Our starting design is a nanobody modelled against a largely helical surface of a DUF3310 domain-containing protein from Lachnospiraceae. The structures and binding effects we discuss all come from computational prediction, and none from experiment.

Here is the target: MKEIRPDHYKQTSLECFSVMKLFLGKRGFVAFCMGNVFKYLWRHEAKNGQEDVDKAGTYLMQLNDMKKHGELAKSDERKLESLMELYRKESEKYAQS

And here is the starting nanobody: QVQLVESGGGLVQAGGSLRLSCAASGFTVRHHAMYWYRQAPGKEREWVAAIYGNKGSTEYADSVKGRFTISRDNAKNTVYLQMNSLKPEDTAVYYCYVLLSEEYWGQGTQVTVSA

A model of the two together, with the target as the first chain:
């Protein structure tokens, strides 16, 4: 049995998201994705730079997929629009170098 | 102006190899995560490979790990998918993808692997 520690809760791969959605349910998965987008877009300049922005992108891709399948509440769609704009802004910081 | 144009698909026998290209315009591939997806007839589009950031770290779906390699040529603004040891189940339309202000997909390139 794996030891449970904070540093062992690492970024999941794109394939793991479908399993995670099943375990957390739709609302739980939406909250998880949005929290990670915000975290990675907040910290990227202080930590892993473009890699953090790319990680935020992977969570946004999941939310966009849920929107396309009609699985997001209208309030969450508005939050997603705001996070996409923040993602665009933070991504551009690396396109200028 | 953002465009993604895939090429390099075709008919190949099982065990063979193909290299797909995704020529990008309207943005710089070096500065963004780039992805390959595929869609087999009657199935949903599935993720295949990703290349991230300036460091070029990569990830692969388990079904292609060890056989496919994603890479890029920043001078040509192009992303590649080298596909080796191809199997009939790799038959699909392959798409290039990027997330910028919105999602962008290429038009796709057909890969057909015959027994």
């Amino acid at each position: 049995m794996k030891e449970i520690r904070p540093d062992h809760y690492k970024q999941t791969s794109l394939e793991c998201f479908s399993v995670m959605k099943l375990f957390l349910g739709k609302r739980g998965f939406v909250a998880f994705c949005m929290g990670n987008v915000f975290k990675y877009l907040w910290r990227h300049e202080a930590k892993n730079g473009q890699e953090d922005v790319d990680k935020a992108g992977t969570y946004l891709m999941q939310l966009n997929d849920m929107k396309k399948h009609g699985e997001l509440a209208k309030s969450d769609e508005r939050k997603l629009e705001s996070l996409m704009e923040l993602y665009r802004k933070e991504s551009e910081k690396y396109a200028q170098s | 102006q953002v465009q993604l144009v895939e090429s390099g698909g075709g008919l190949v026998q099982a065990g063979g190899s193909l290299r797909l290209s995704c020529a990008a315009s309207g943005f710089t591939v070096r500065h963004h995560a780039m992805y390959w997806y595929r869609q087999a007839p009657g199935k949903e589009r599935e993720w295949v490979a990703a290349i991230y950031g300036n460091k070029g770290s990569t990830e692969y779906a388990d079904s292609v790990k060890g056989r496919f390699t994603i890479s890029r040529d920043n001078a040509k603004n192009t992303v590649y998918l080298q596909m080796n040891s191809l199997k009939p189940e790799d038959t699909a339309v392959y798409y290039c993808y990027v997330l910028l202000s919105e999602e962008y997909w290429g038009q796709g390139t057909q890969v057909t692997v015959s027994a």

Residues are numbered sequentially along each chain, without an antibody numbering scheme. The binder's CDR1 and CDR2 loops gather around the target's Gln50 and Asp54, forming hydrogen bonds through their backbones. In CDR3, Leu99 lies in a mostly hydrophobic patch, while Glu103 pairs with the target's Lys68. Binder residues Tyr35, Tyr37 and Tyr97 all meet the target's Met61, and the framework reaches the target's Leu14 and Glu15.

Each variant adds one mutation to the best design so far, which we call the incumbent, and is compared with it.

## Glu59 to Thr

We begin in CDR2, where Glu59, which only grazes the target's Ser13 and Leu14, becomes Thr. The variant is predicted to bind more weakly. Threonine makes just a glancing contact with the target's Lys10. Losing the negative charge may matter, but such faint contacts don't explain the result.

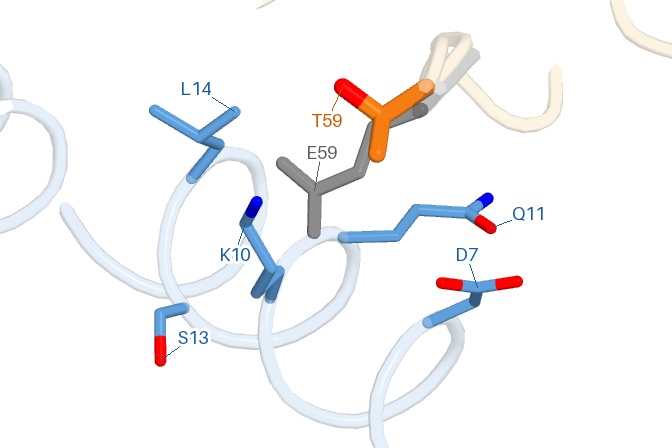
Glu59 to Thr, with the old side chain in gray, the new one in orange, and target residues including Lys10, Ser13 and Leu14 in blue. These views use one predicted model apiece and draw its polar contacts as dashes; some don't hold up in repeat predictions, and the text doesn't count them.

## Ala33 to Phe

In CDR1, Ala33 rests against the target's Asp54. With Phe in its place, the nanobody is predicted to bind far more weakly. No reliable binding arrangement emerges, probably because an aromatic ring cannot fit where a methyl group already reaches the target helix.

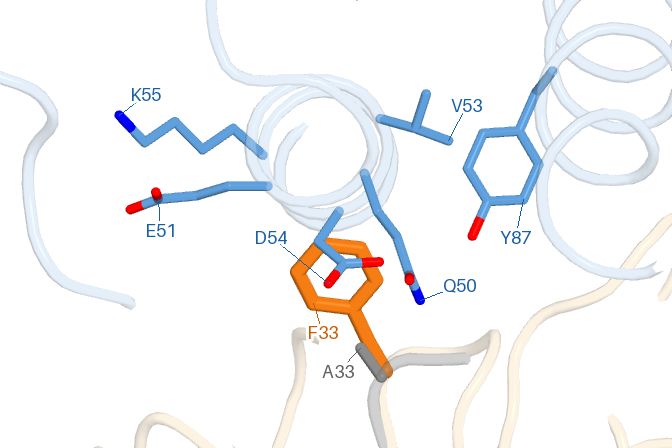
Ala33 to Phe, laid onto the earlier design's pose, near target residues including Gln50, Asp54 and Tyr87.

## Ser101 to Asn

Ser101, in CDR3, lies against the target's Arg88, and here it becomes Asn. Predicted binding is about the same. The slightly larger polar side chain meets the same arginine and seems to add nothing, so we keep serine.

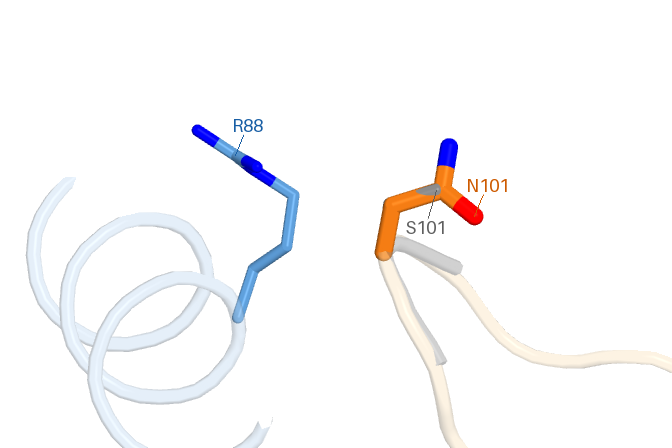
Ser101 to Asn beside the target's Arg88.

## Arg30 to Leu

Now take Arg30 to Leu, at a CDR1 position that merely brushes the target's Gln50. This variant is predicted to bind about as tightly as the incumbent, which stays. Leucine brushes Gln50 too, suggesting that the arginine's charge contributes little.

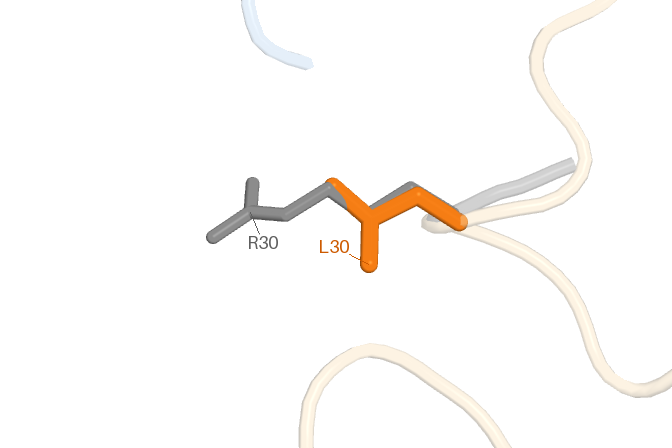
Arg30 to Leu, with no target residue near enough to be drawn.

## Leu99 to Gln

Leu99 of CDR3 nestles among the target's Gly57, Leu60, Met84 and Tyr87, and its backbone hydrogen-bonds to that tyrosine. Change it to Gln, and the nanobody is predicted to bind far more weakly. The complex can no longer be placed with confidence. The likely cost is burying a polar amide among mostly nonpolar neighbours, which do little to replace its hydrogen bonds with water.

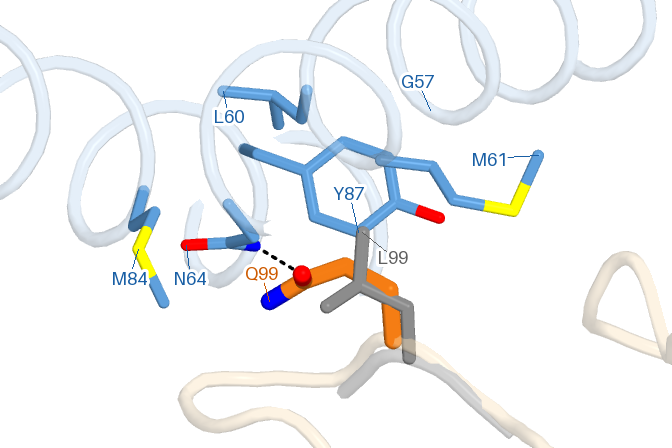
Leu99 to Gln among target residues including Leu60, Met84 and Tyr87.

## Arg30 to Lys

Back in CDR1, Arg30 to Lys keeps the positive charge on the residue that skims the target's Gln50. The prediction shows essentially no change in binding. Lysine finds no consistent partner on the target, which again suggests a dispensable side chain. Arginine remains.

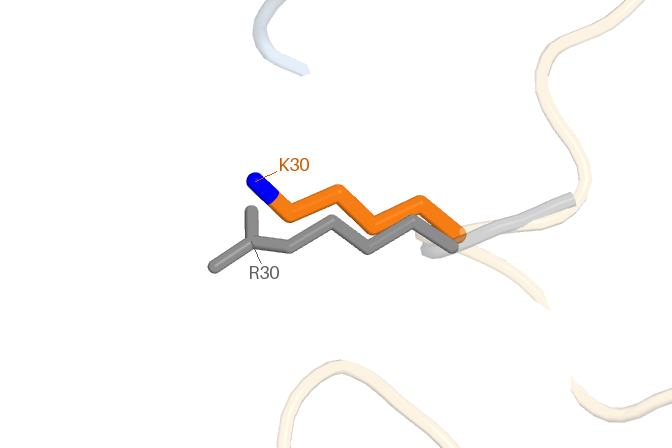
Arg30 to Lys, with no target residue within drawing distance.

## Leu99 to Met

Leu99 to Met offers a different hydrophobic side chain to the target's Gly57, Leu60, Met84 and Tyr87. The resulting design is predicted to bind more weakly. Methionine keeps those neighbours and also reaches the target's Met61, but the backbone hydrogen bond to Tyr87 disappears. Perhaps the longer, more flexible chain seats the loop differently.

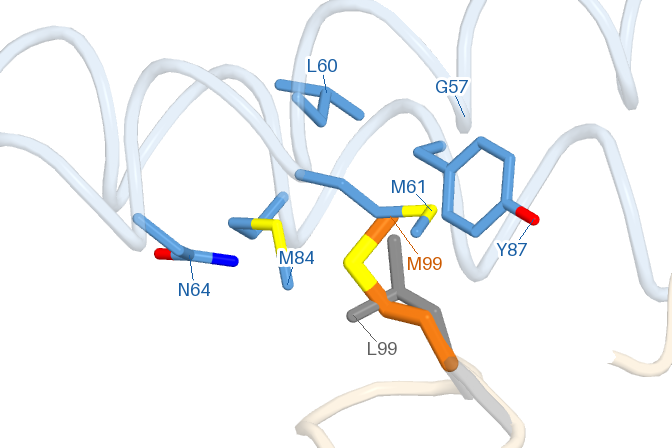
Leu99 to Met, with target residues including Met61, Met84 and Tyr87.

## Ser101 to Asp

Ser101 to Asp puts a negative charge on the CDR3 residue touching the target's Arg88. The variant is predicted to bind neither more tightly nor more weakly to any clear degree, and serine stays. Aspartate touches Arg88 without forming a salt bridge, so placing opposite charges side by side does not ensure that they pair. A new contact between the binder's Trp47 and the target's Thr12 brings no evident benefit.

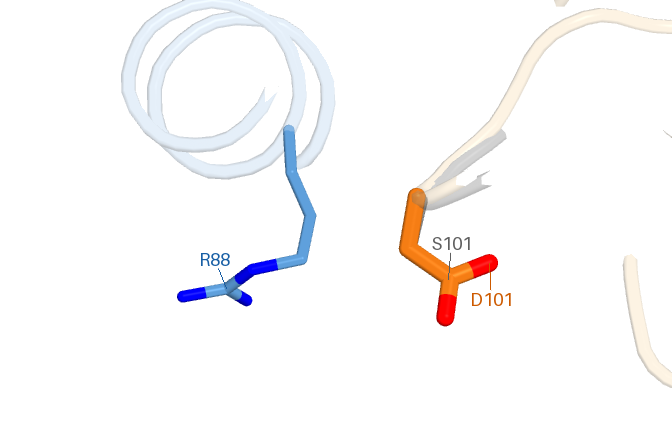
Ser101 to Asp next to the target's Arg88.

## Tyr97 to Arg

At the base of CDR3, Tyr97 leans on the target's Met61. With Arg there, the nanobody is predicted to bind more tightly, and this variant becomes the incumbent.

Arginine preserves the Met61 contact, hydrogen-bonds to that residue's backbone and forms a salt bridge with the target's Asp65. Its hydrocarbon stem plausibly stands in for the ring while its charged tip adds polar interactions. Elsewhere, the binder's His31 gains a hydrogen bond to the backbone of the target's Ala95, although the binder's Glu103 now sits near the like-charged Asp65.

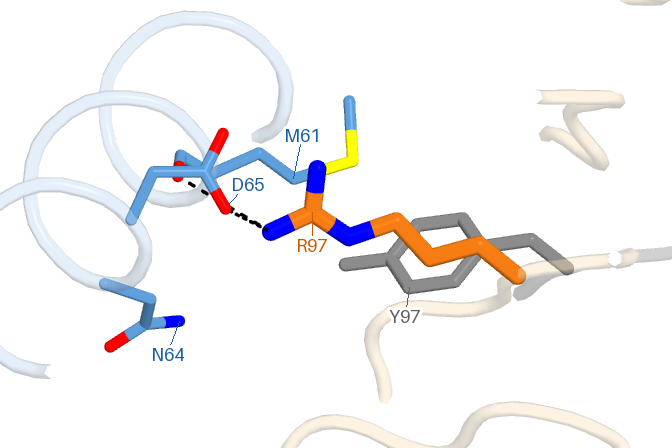
Tyr97 to Arg with the target's Met61, Asn64 and Asp65.

## Ala33 to Gly

With Arg97 in place, Ala33 to Gly removes the CDR1 methyl group beside the target's Asp54. This design is predicted to bind more tightly, so both mutations go forward in the new incumbent.

The glycine backbone hydrogen-bonds to Asp54. Around it, the binder's Tyr35 bonds to the Asp54 backbone, its Arg30 backbone bonds to the target's Gln50, and its Tyr52 meets the target's Lys55. The recently gained His31 bond is lost, but so is a close approach between positive charges on binder Arg45 and target Lys68. Removing the side chain probably lets the loops settle closer to the helix.

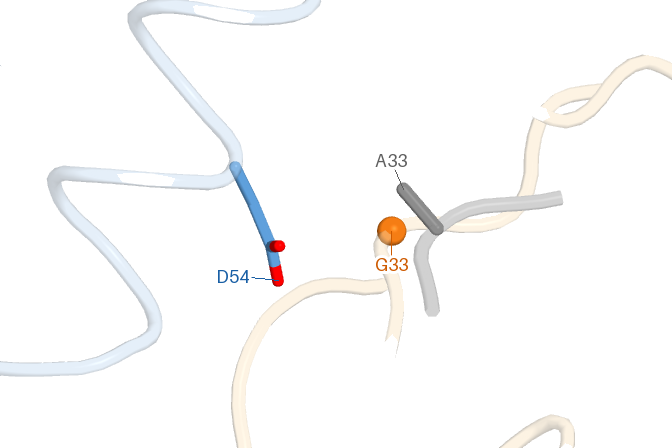
Ala33 to Gly beside the target's Asp54.

## Leu99 to Asp

In this incumbent, Leu99 touches the target's Met61 as well as Gly57, Leu60, Met84 and Tyr87. Mutating it to Asp gives a variant predicted to bind far more weakly. There is no trustworthy docked structure to inspect, but stripping water from a carboxylate to put it in this greasy patch is probably very costly.

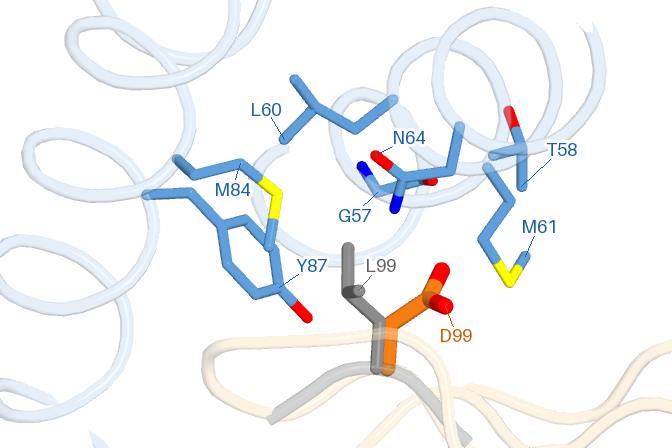
Leu99 to Asp, laid onto the earlier design's pose, among target residues including Leu60, Met61, Met84 and Tyr87.

## Gly33 to Asn

Gly33, whose backbone bonds to the target's Asp54, now becomes Asn. The nanobody is predicted to bind much more weakly.

Asparagine bonds to the backbone of Asp54 instead. The binder's Lys55 gains a salt bridge with the target's Glu51, and its Glu59 bonds to the backbone of the target's Ser13. However, binder residues Arg30 and Tyr35 lose their hydrogen bonds, and Tyr35 leaves the target's Thr58. The added side chain seems to push CDR1 out of position, at a price the new contacts cannot repay.

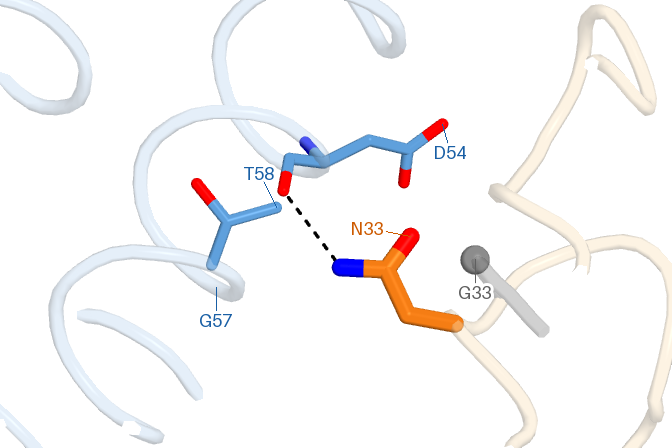
Gly33 to Asn with the target's Asp54, Gly57 and Thr58.

## Leu99 to Val

Leu99 to Val shortens the CDR3 side chain that spans the target's patch from Gly57 and Leu60 to Met84 and Tyr87. The variant is predicted to bind more weakly. Valine retains the target's Met61, Met84 and Tyr87, along with the backbone hydrogen bond, but loses Gly57 and Leu60, apparently too short to fill the space. The binder's Glu103 also loses a hydrogen bond to the target's Asn64.

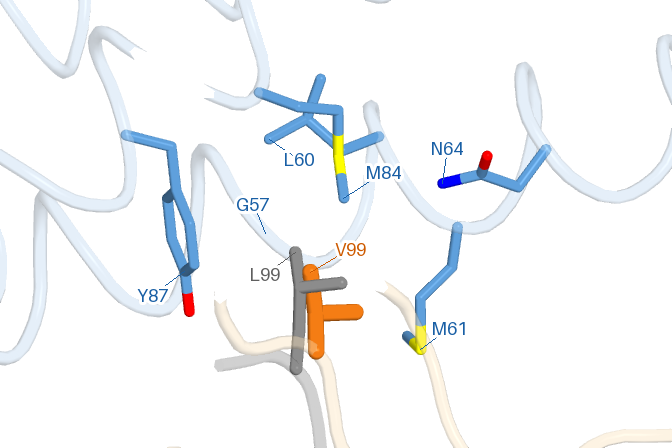
Leu99 to Val among target residues including Gly57, Leu60, Met84 and Tyr87.

## Gly33 to Leu

Gly33 to Leu adds a branched hydrophobic group where the CDR1 backbone bonds to the target's Asp54. Compared with the incumbent, it is predicted to bind far more weakly. The prediction yields no convincing complex, and crowding against the helix is the likely cause.

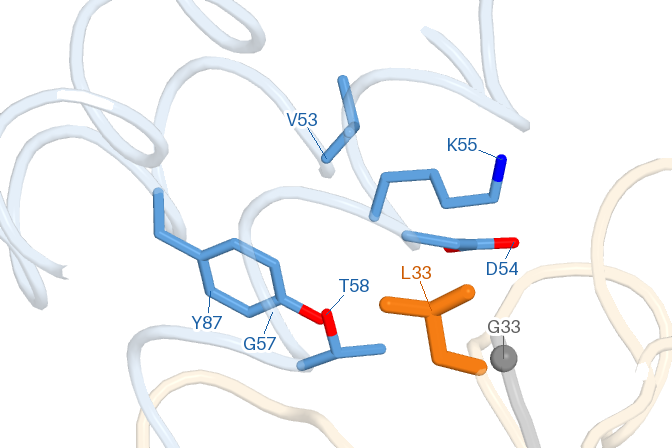
Gly33 to Leu, laid onto the earlier design's pose, near target residues including Asp54, Gly57 and Thr58.

## Ser57 to His

In CDR2, the binder's Ser57 hydrogen-bonds to the target's Glu51. Substitute His, and the design is predicted to bind more weakly. Histidine lies against Glu51 without making that bond, suggesting that the small hydroxyl has a reach and angle the ring cannot match.

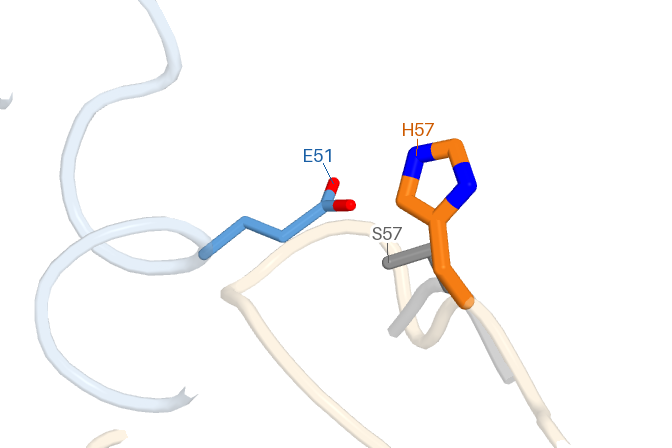
Ser57 to His beside the target's Glu51.

## Gly33 to Arg

Gly33 to Arg brings a positive charge to the position bonded to the target's acidic Asp54. This variant is predicted to bind far more weakly. Its placement on the target is too uncertain for us to read contacts, but bulk presumably outweighs any attraction between the charges.

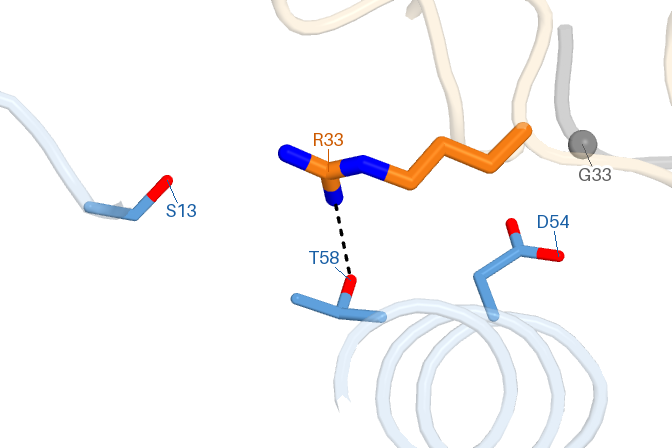
Gly33 to Arg with the target's Ser13, Asp54 and Thr58.

## Glu59 to Met

Glu59 of CDR2, which in the current incumbent forms a salt bridge with the target's Lys55, becomes Met. The result is a design predicted to bind more weakly. Methionine touches the target's Thr12 instead, and the hydrogen bond between binder Glu103 and target Asn64 is lost. A nonpolar contact seems a poor exchange for the charge pair, although that bridge cannot explain the earlier threonine result, since the starting design lacks it.

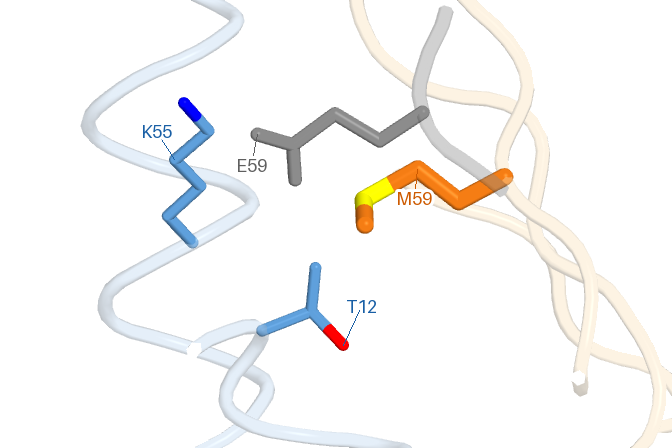
Glu59 to Met with the target's Thr12 and Lys55.

## What this target asks of a binder

The best design overall carries Tyr97 to Arg and Ala33 to Gly. It is predicted to bind far more tightly than the starting nanobody, with moderate confidence in the modelled interface.

Here is its sequence: QVQLVESGGGLVQAGGSLRLSCAASGFTVRHHGMYWYRQAPGKEREWVAAIYGNKGSTEYADSVKGRFTISRDNAKNTVYLQMNSLKPEDTAVYYCRVLLSEEYWGQGTQVTVSA

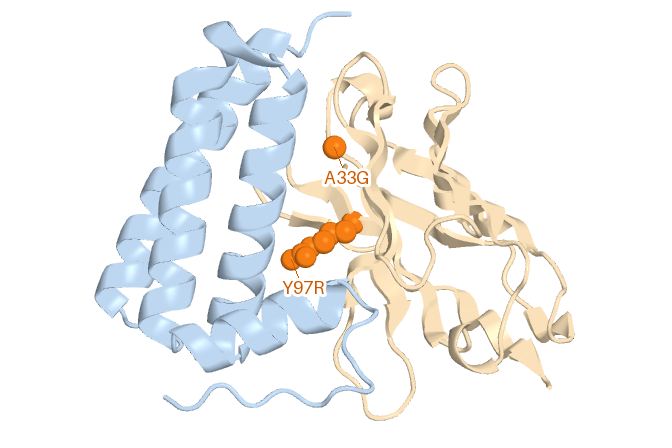
The whole final complex, with the target in pale blue, the binder in pale orange, and the mutations Ala33 to Gly and Tyr97 to Arg as orange spheres.

The predictions favor a binder that brings its backbone right up to the target's Gln50 and Asp54. That means glycine at binder position 33, accompanied by backbone hydrogen bonds from Arg30, His31 and Gly53, with Tyr35 and Tyr52 lying along the target helix.

In CDR3, they favor leucine at 99 to fill the hydrophobic patch, and arginine at 97 to engage both Met61 and Asp65 of the target. In CDR2, they favor keeping the hydroxyl of Ser57 for the target's Glu51 and the acid of Glu59 for the target's Lys55. Binder positions 30 and 101 tolerate the substitutions tried but gain nothing from them.

Above all, the predictions warn against bulk at binder position 33, whatever its chemistry, and against polar or charged side chains at 99, where even methionine and valine fall short of leucine.